The target is a DUF192 domain-containing protein from a Syntrophomonadaceae bacterium.

Target sequence, possibly one domain of the protein: MKSRHYAAISSKNINIGDRIATAGKFWDRFRGLLGRPGLEEGEGLLISPCWSIHCFGMKFAIDAIFLDEDFRVVSIHPDMKPGAMASNRKARCVLELKAGEAARHNIQVGEPLIIEPSTR

Starting nanobody (VHH), numbered sequentially along the chain: EVQLVESGGGLVQPGGSLRLSCTTSTSILNFISMGWYRQAPGKQRELVASIYRSGTTVYADSMKGRFTISRDNARNTVFLEMNNLTTEDTAVYYCNALELTDDGDLRQYWGQGTQVTVSS

The two are predicted to dock like this:
């Protein structure tokens, strides 16, 4: 995937990632993550619009955070292994982070996340 | 083409109040958020307040209780009510809109800025 844009996303006034790449409705064209050995802390992918994802072709696990149109968490799918799938019809976008990050930052269903353009 | 036009700035004495307005050329519901930033001489631009599509609001800690962000969706206008102003609030205030497009682009739009000067 080639993204010209990075976002910074925060939970409860704490940055959870400042190198969040954004990708459009055909996220399976995001080939960078499919070939990568993994995500680092601070990295992630925001797929919009999106309400369903799959991990086919991935070589590492992710945490998937489903967000509604207001950028509120509607479901959290931790530690999605390669080949896993998840969906939520209430979601309008999906945030993918390194596996374990949702728990580490205590991200909770119902909380709003804050998105800003990243300075990186 | 998105245009943001600020108004309502000016000179005010300490303890006074001002209300800033920002009118957009498109529906404000097209943006994931709209907000106000400010920049004082010699300082970096900083967030003051944001309002998300759902009406959820976020304030910088130093503005809590003194500033209120609101909107009028029918008039495509976002407001910043500023109370109990001090000289430290002197800055150029910029309207900002953030769009997450269907192509996965994160775009910012800025107004020209309106000067707020708090002085005895």
């Amino acid at each position: 995937m080639k993204s010209r844009h990075y976002a910074a996303i925060s939970s409860k006034n704490i940055n959870i990632g400042d190198r969040i790449a954004t990708a459009g409705k055909f996220w399976d064209r995001f080939r960078g993550l499919l070939g990568r050995p993994g995500l680092e802390e601070g990295e992630g992918l925001l797929i919009s619009p999106c309400w369903s994802i799959h991990c086919f072709g991935m070589k590492f696990a992710i945490d998937a955070i489903f967000l509604d149109e207001d950028f509120r968490v509607v479901s959290i799918h931790p530690d999605m292994k390669p080949g896993a799938m998840a969906s939520n019809r209430k979601a309008r976008c999906v945030l993918e982070l390194k596996a374990g990050e949702a728990a580490r930052h205590n991200i909770q269903v119902g909380e709003p996340l804050i998105i800003e353009p990243s300075t990186r | 083409e998105v245009q943001l036009v600020e108004s309502g700035g000016g000179l005010v004495q300490p303890g006074g109040s001002l209300r800033l307005s920002c009118t957009t050329s498109t529906s404000i519901l097209n943006f994931i958020s709209m907000g106000w930033y400010r920049q004082a001489p010699g300082k970096q631009r900083e967030l003051v307040a944001s309002i998300y599509r759902s009406g959820t609001t976020v304030y910088a800690d130093s503005m809590k209780g003194r500033f209120t962000i609101s909107r009028d969706n029918a008039r495509n206008t976002v407001f910043l009510e500023m109370n109990n102003l001090t000289t430290e609030d002197t800055a150029v205030y910029y309207c900002n809109a953030l769009e997450l497009t269907d192509d996965g682009d994160l775009r910012q739009y800025w107004g020209q800025g309106t000067q707020v000067t708090v002085s005895s």

All structures and outcomes here are computed rather than measured, with each effect judged by comparing predicted interfaces.

Does the nanobody's D103Y variant show enhanced predicted affinity over the starting design?

Result: Yes, predicted affinity is enhanced. In the binder's CDR3, D103 only grazes target A23 and G24, whereas the tyrosine lies against target F26. Pairing two aromatic rings plausibly helps, though contacts also change elsewhere: binder Y52 and L98 pick up target E116, while binder L98 and L106 leave target I115. D103Y is kept, and this variant becomes the incumbent, the best design so far.

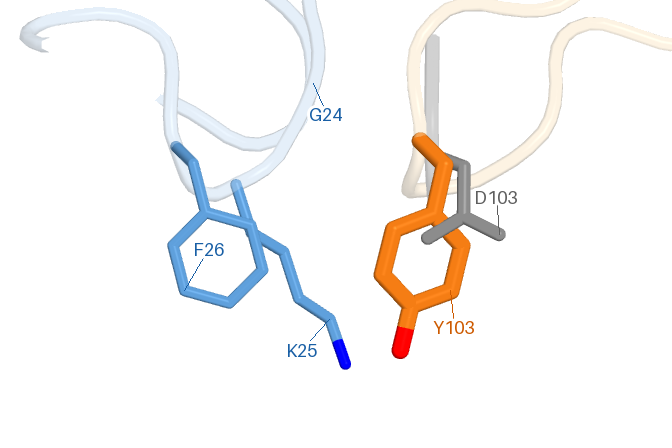
D103Y beside target G24, K25 and F26, with the old side chain gray, the new one orange and target residues blue. Throughout, dashed lines are the polar contacts of just the one model drawn; the text counts only contacts that most of the models share.

I'm worried G104S might wreck binding. Should I be?

Result: Yes, binding is predicted to worsen sharply. This CDR3 position keeps its backbone hydrogen bond to target T22, and serine adds contact with target A23 and S48, including a hydrogen bond to the S48 backbone. However, the binder shifts, and its Y52 loses target E116. The original fit may depend on glycine's small size or backbone freedom, so G104 stays.

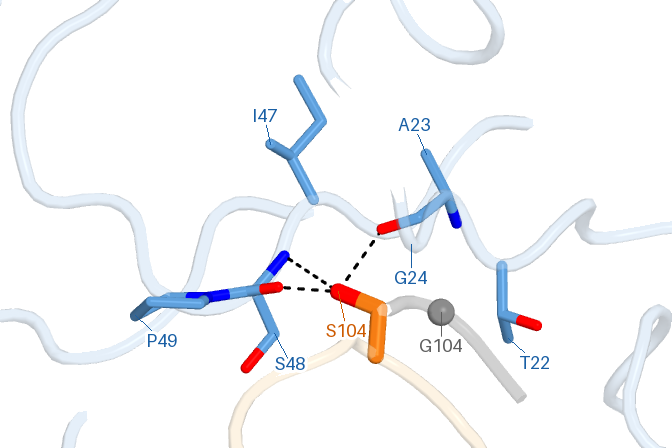
G104S among target T22, A23, G24, I47, S48 and P49.

Compared with the incumbent, could you tell me if the L98F version has improved binding?

Result: No, predicted binding declines steeply. L98 in CDR3 rests against target E116 and P117. Phenylalanine keeps both and reaches target I115, but binder Y52 loses target E116 and binder L100 loses target L46. The bulkier ring seems to gain its contact at the expense of other binder residues, and leucine is retained.

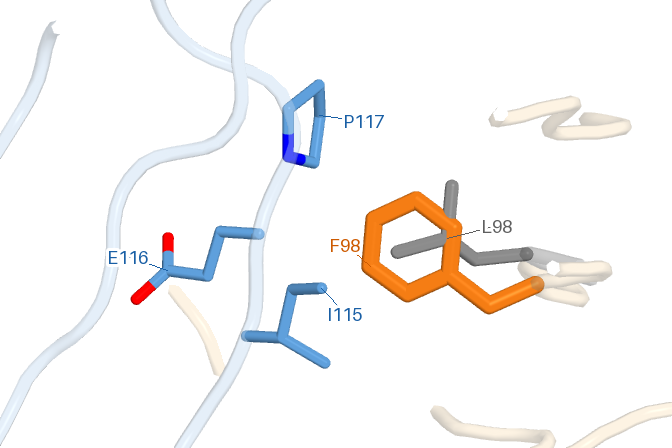
L98F next to target I115, E116 and P117.

Does the I32L variant show enhanced affinity over the incumbent?

Result: No, modelled affinity is diminished. I32 in CDR1 sits against the hydrophobic target residues F71 and I115, while leucine only brushes target E69 and I115. Binder Y52 and L98 also lose target E116. The two side chains are the same size, so isoleucine's branching close to the backbone probably fits this patch better. I32 stays.

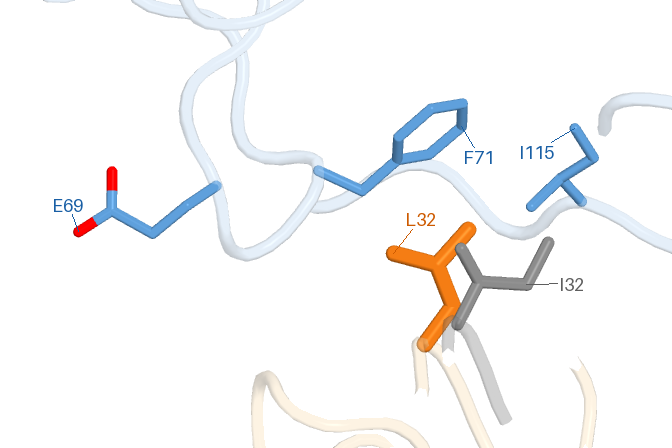
I32L with target E69, F71 and I115.

Should I worry that D102F might spoil binding?

Result: Yes, binding is expected to weaken. D102 in CDR3 touches target K25 and P49 and makes a backbone-to-backbone hydrogen bond with K25. Phenylalanine keeps only the P49 contact. A large ring may prevent the loop from lying close enough to make that bond, and the mutation is dropped.

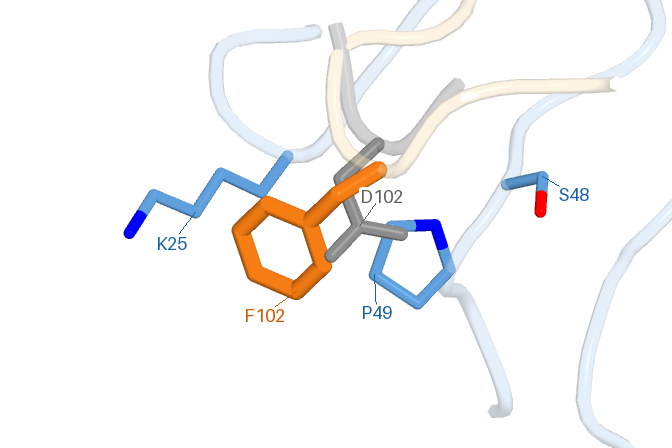
D102F near target K25, S48 and P49.

Set against the incumbent, does the L106R version bind the target better?

Result: No, predicted binding is far poorer. L106 in CDR3 nestles against target A7 and P117, both nonpolar. The arginine variant cannot be placed reliably on the target, so there are no new contacts to interpret. A long, charged side chain is plausibly a poor match for this surface, and leucine remains.

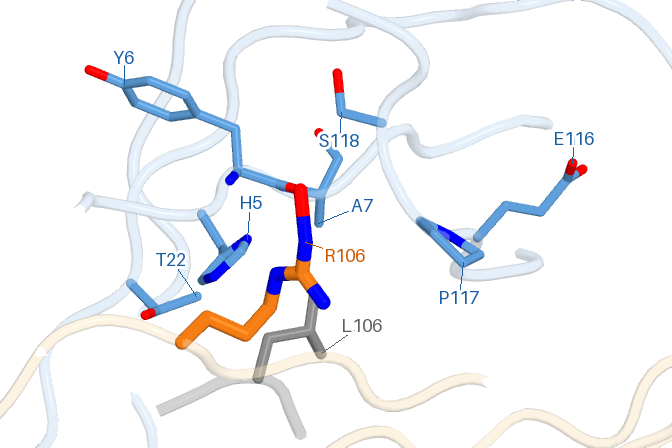
L106R with nearby target residues, including H5, A7, T22 and P117.

Does the Y52F variant show enhanced affinity over the incumbent?

Result: No, computed affinity is comparable. Y52 in CDR2 lies against target I114 and E116 and hydrogen-bonds to E116. Phenylalanine, which lacks the hydroxyl, loses the bond but preserves the packing. This suggests that the ring matters more than the hydrogen bond in this pose. With nothing gained, the incumbent keeps its tyrosine.

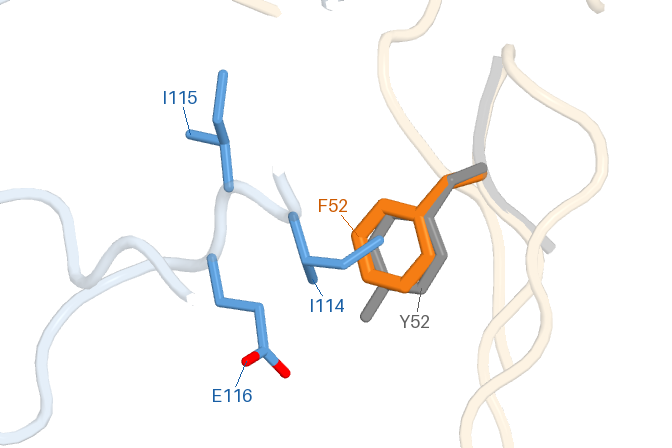
Y52F alongside target I114, I115 and E116.

I'm concerned Y103I might damage binding. Is that justified?

Result: Yes, binding is predicted to worsen. Isoleucine at this CDR3 position gives up the contact with target F26 and instead makes a backbone-to-backbone hydrogen bond with target G24. Further away, binder Y52 trades target E116 for a bond to the target I115 backbone, and binder S54 loses its bond to target R72. Either the missing ring or these wider changes could explain the decline. Y103 stays.

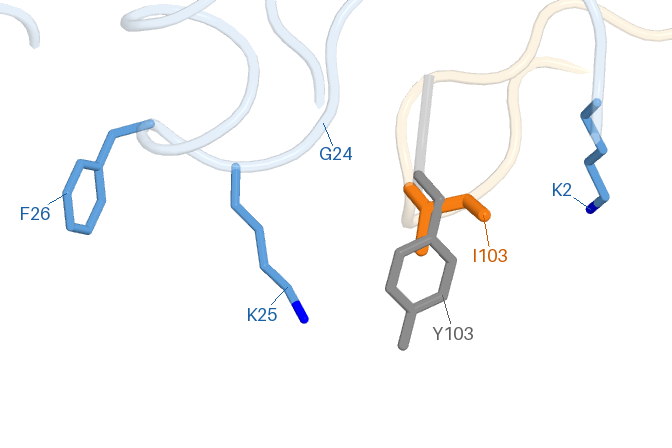
Y103I with target K2, G24, K25 and F26.

Could you tell me whether the Y52D version improves on the incumbent's binding?

Result: No, modelled binding falls a long way. Aspartate at this CDR2 position scarcely reaches target I114 and loses target E116 altogether. Since phenylalanine is tolerated, the likely cause is the loss of the ring's broad packing surface, perhaps made worse by a negative charge near the acidic E116. The mutation is discarded.

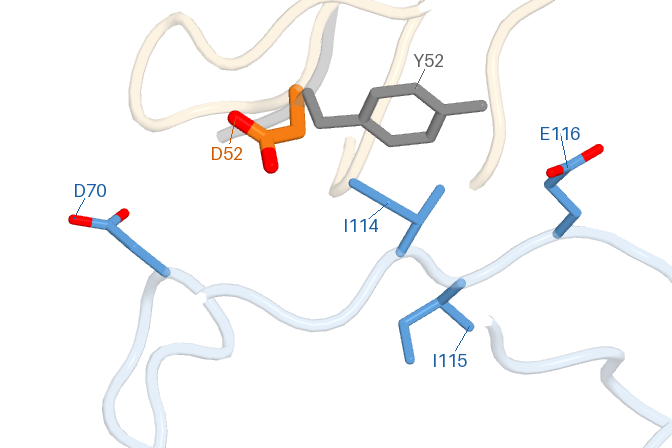
Y52D near target D70, I114, I115 and E116.

Does the S54R variant show enhanced affinity over the incumbent?

Result: Yes, predicted affinity is greatly enhanced. S54 in CDR2 touches target P112 and bonds through its backbone to target R72. Arginine instead lies along target E69 and D70, forming a salt bridge with E69 and a backbone hydrogen bond to D70. A long, positive side chain is a natural partner for this acidic pair.

The interface also rearranges. Binder framework residues Y37 and L47 now meet target E116, with Y37 forming a hydrogen bond. Binder Y52 gives up its own bond to E116 and its packing against target I114, and binder I32 leaves target I115. The gain may therefore reflect both the charge pairing and the new arrangement. The variant carrying D103Y and S54R becomes the incumbent.

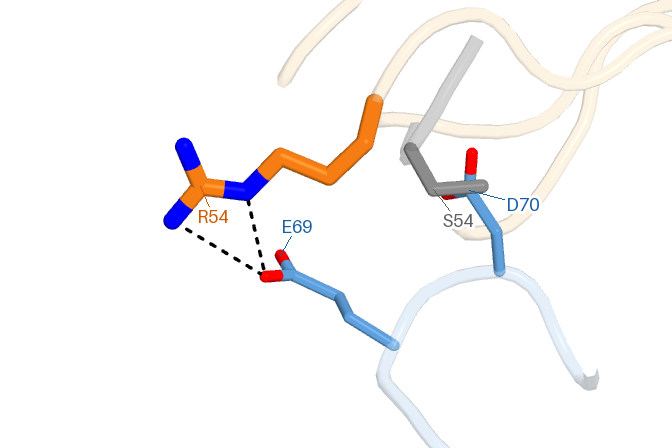
S54R beside target E69 and D70, with the old binder laid onto the new pose.

I'm worried Y103E might wreck binding. Should I be?

Result: No, it is predicted to leave binding about where it is. In the incumbent's CDR3, Y103 rests against target K25 and F26, while glutamate only skims target G24. The contacts do not explain why losing that packing costs so little. One possibility is that the interface depends less on this ring once R54 is present. Y103 is retained.

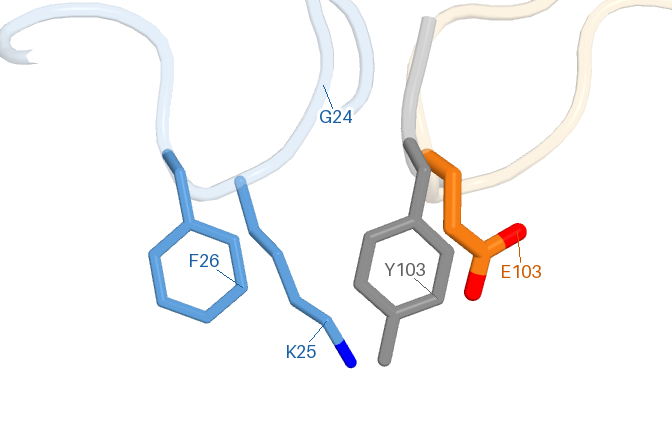
Y103E next to target G24, K25 and F26.

Compared with the incumbent, does the Y59G version have improved binding?

Result: No, predicted binding is on a par. Y59 in CDR2 hydrogen-bonds to target N13 through its backbone, and glycine does the same. The tyrosine side chain appears to add little to the interface, but removing it brings no benefit, so the incumbent stands.

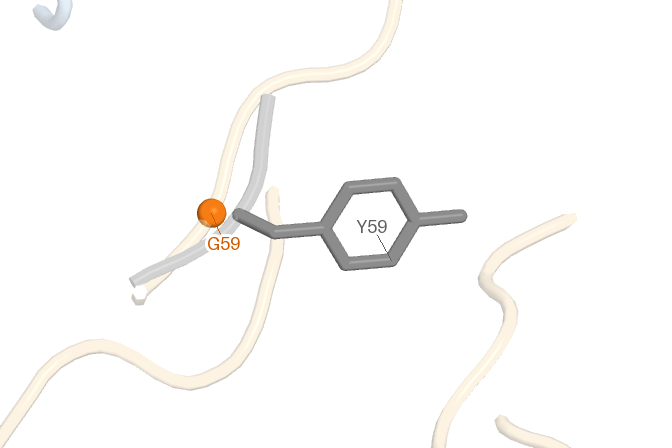
Y59G, with no target residue close enough to be drawn.

Does the D102S variant show enhanced affinity over the incumbent?

Result: No, expected affinity is comparable. Serine loses the contact with target P49 but preserves the backbone-to-backbone bond with target K25. The negative charge at this CDR3 position thus seems dispensable. D102F, on the earlier incumbent, keeps P49, loses K25 and fares worse, which points to K25 as the more useful contact. D102 stays.

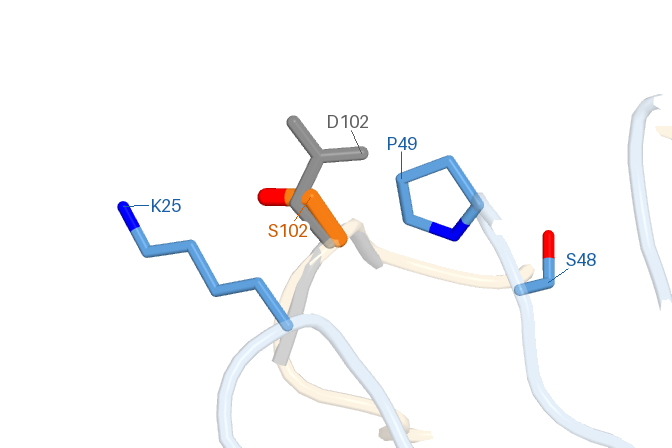
D102S near target K25, S48 and P49.

Is there reason to fear that G55V might harm binding?

Result: Yes, binding is predicted to become much weaker. G55 in CDR2 makes a backbone hydrogen bond to target D70, which valine hardly touches. Binder Y37 and L47 lose target E116, and binder Y52 returns to target I114, undoing part of the arrangement that comes with S54R. Glycine probably permits a loop shape that the branched valine resists, and it is kept.

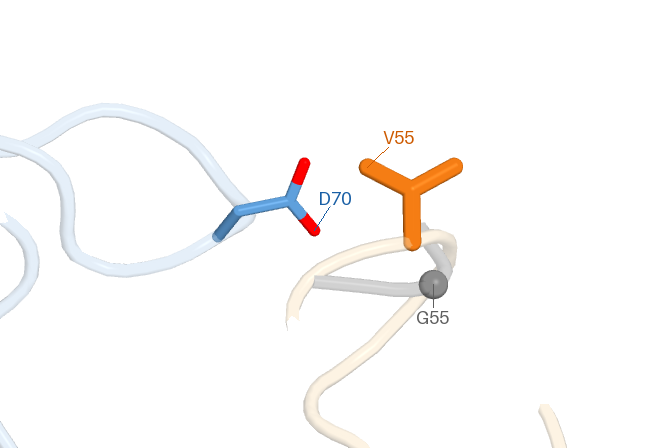
G55V beside target D70.

Could you tell me if Y103I improves binding now that the incumbent carries R54?

Result: No, computed binding is on a par. Isoleucine makes only glancing contact with target G24 and K25, in place of tyrosine's packing against target K25 and F26. The same CDR3 mutation is harmful before S54R, so its effect appears to depend on the rest of the interface. This agrees with the tolerance of Y103E, and the incumbent is unchanged.

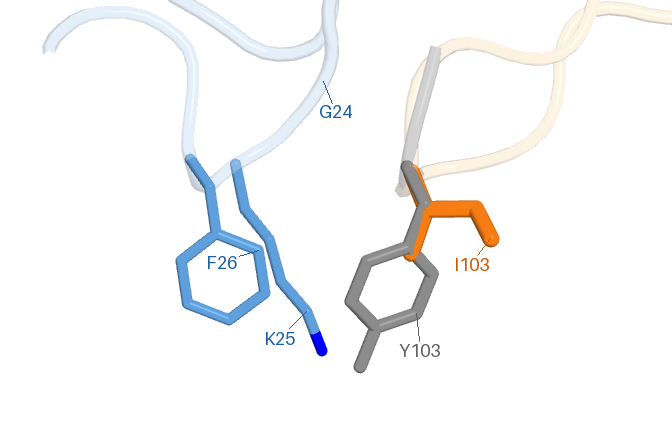
Y103I alongside target G24, K25 and F26.

Does the V58Y variant show enhanced affinity over the incumbent?

Result: No, predicted affinity is diminished. V58 in CDR2 fits against both target P112 and I114, whereas tyrosine keeps only I114. Binder T56 also loses P112, and binder Y52 loses its hydrogen bond to the target L113 backbone. The larger ring may crowd a spot that suits a compact hydrophobic residue, so valine remains.

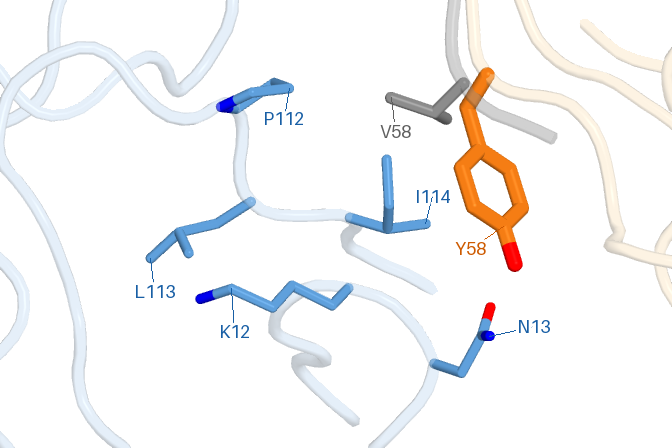
V58Y among target K12, N13, P112, L113 and I114.

I'm worried Y59R might undermine binding. Should I be?

Result: No, modelled binding is about the same. Arginine at this CDR2 position loses the backbone bond to target N13 and finds no lasting partner, while binder D102 gains packing against target K25. Together with Y59G, this suggests that position 59 tolerates very different side chains. The mutation is not carried forward.

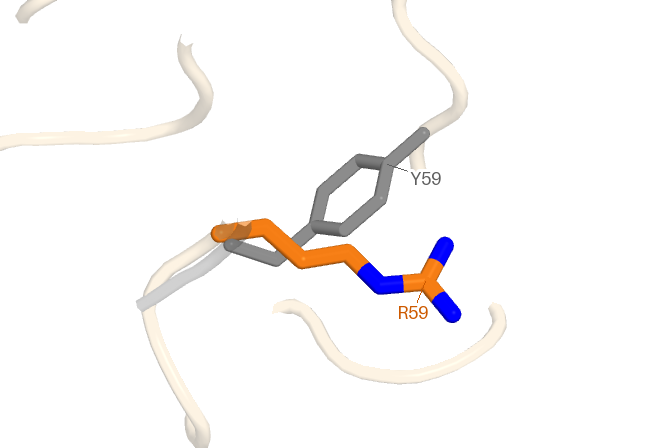
Y59R, with no target residue near enough to appear.

Which design is best overall?

The nanobody carrying D103Y and S54R is predicted to bind far better than the starting design, and its interface is modelled with confidence.

Final sequence: EVQLVESGGGLVQPGGSLRLSCTTSTSILNFISMGWYRQAPGKQRELVASIYRRGTTVYADSMKGRFTISRDNARNTVFLEMNNLTTEDTAVYYCNALELTDYGDLRQYWGQGTQVTVSS

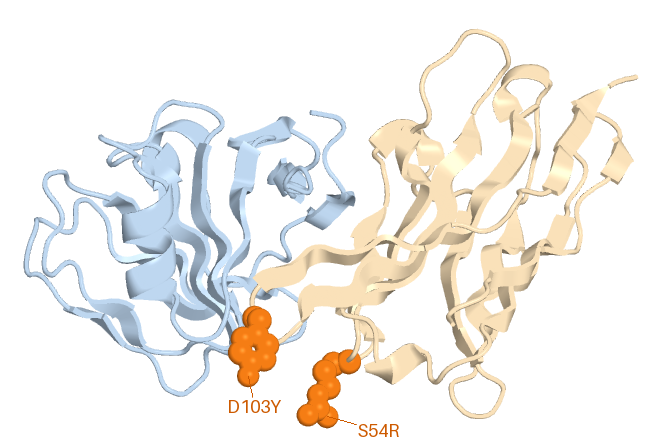
The whole final complex, with the target pale blue, the binder pale orange and the side chains changed by D103Y and S54R as orange spheres.

What does this target want from a binder?

The predictions favor positive charge in CDR2 facing target E69 and D70. Binder R53 and R54 both form salt bridges with E69, and the backbone of binder residues 53 to 56 hydrogen-bonds to D70. Around this, they favor an aromatic ring at binder position 52, isoleucine at 32 against target F71, and a compact valine at 58 against target P112 and I114. Binder Y37 and L47 meet target E116, though no variant tests them directly.

In CDR3, the predictions favor leucine at 98 against target E116 and P117, leucine at 106 against target A7, and a small polar residue at 102 that preserves the backbone bond to target K25. Tyrosine at binder position 103 helps before R54 is present but is replaceable afterwards, and binder position 59 is permissive.

They disfavor adding side chains to binder G55 and G104, whose backbones bond to the target, and placing bulky rings at binder positions 58, 98 or 102. Leucine at 32, aspartate at 52 and arginine at 106 are also predicted to weaken binding. An extra local contact offers no assurance of a gain when it disturbs the fit elsewhere.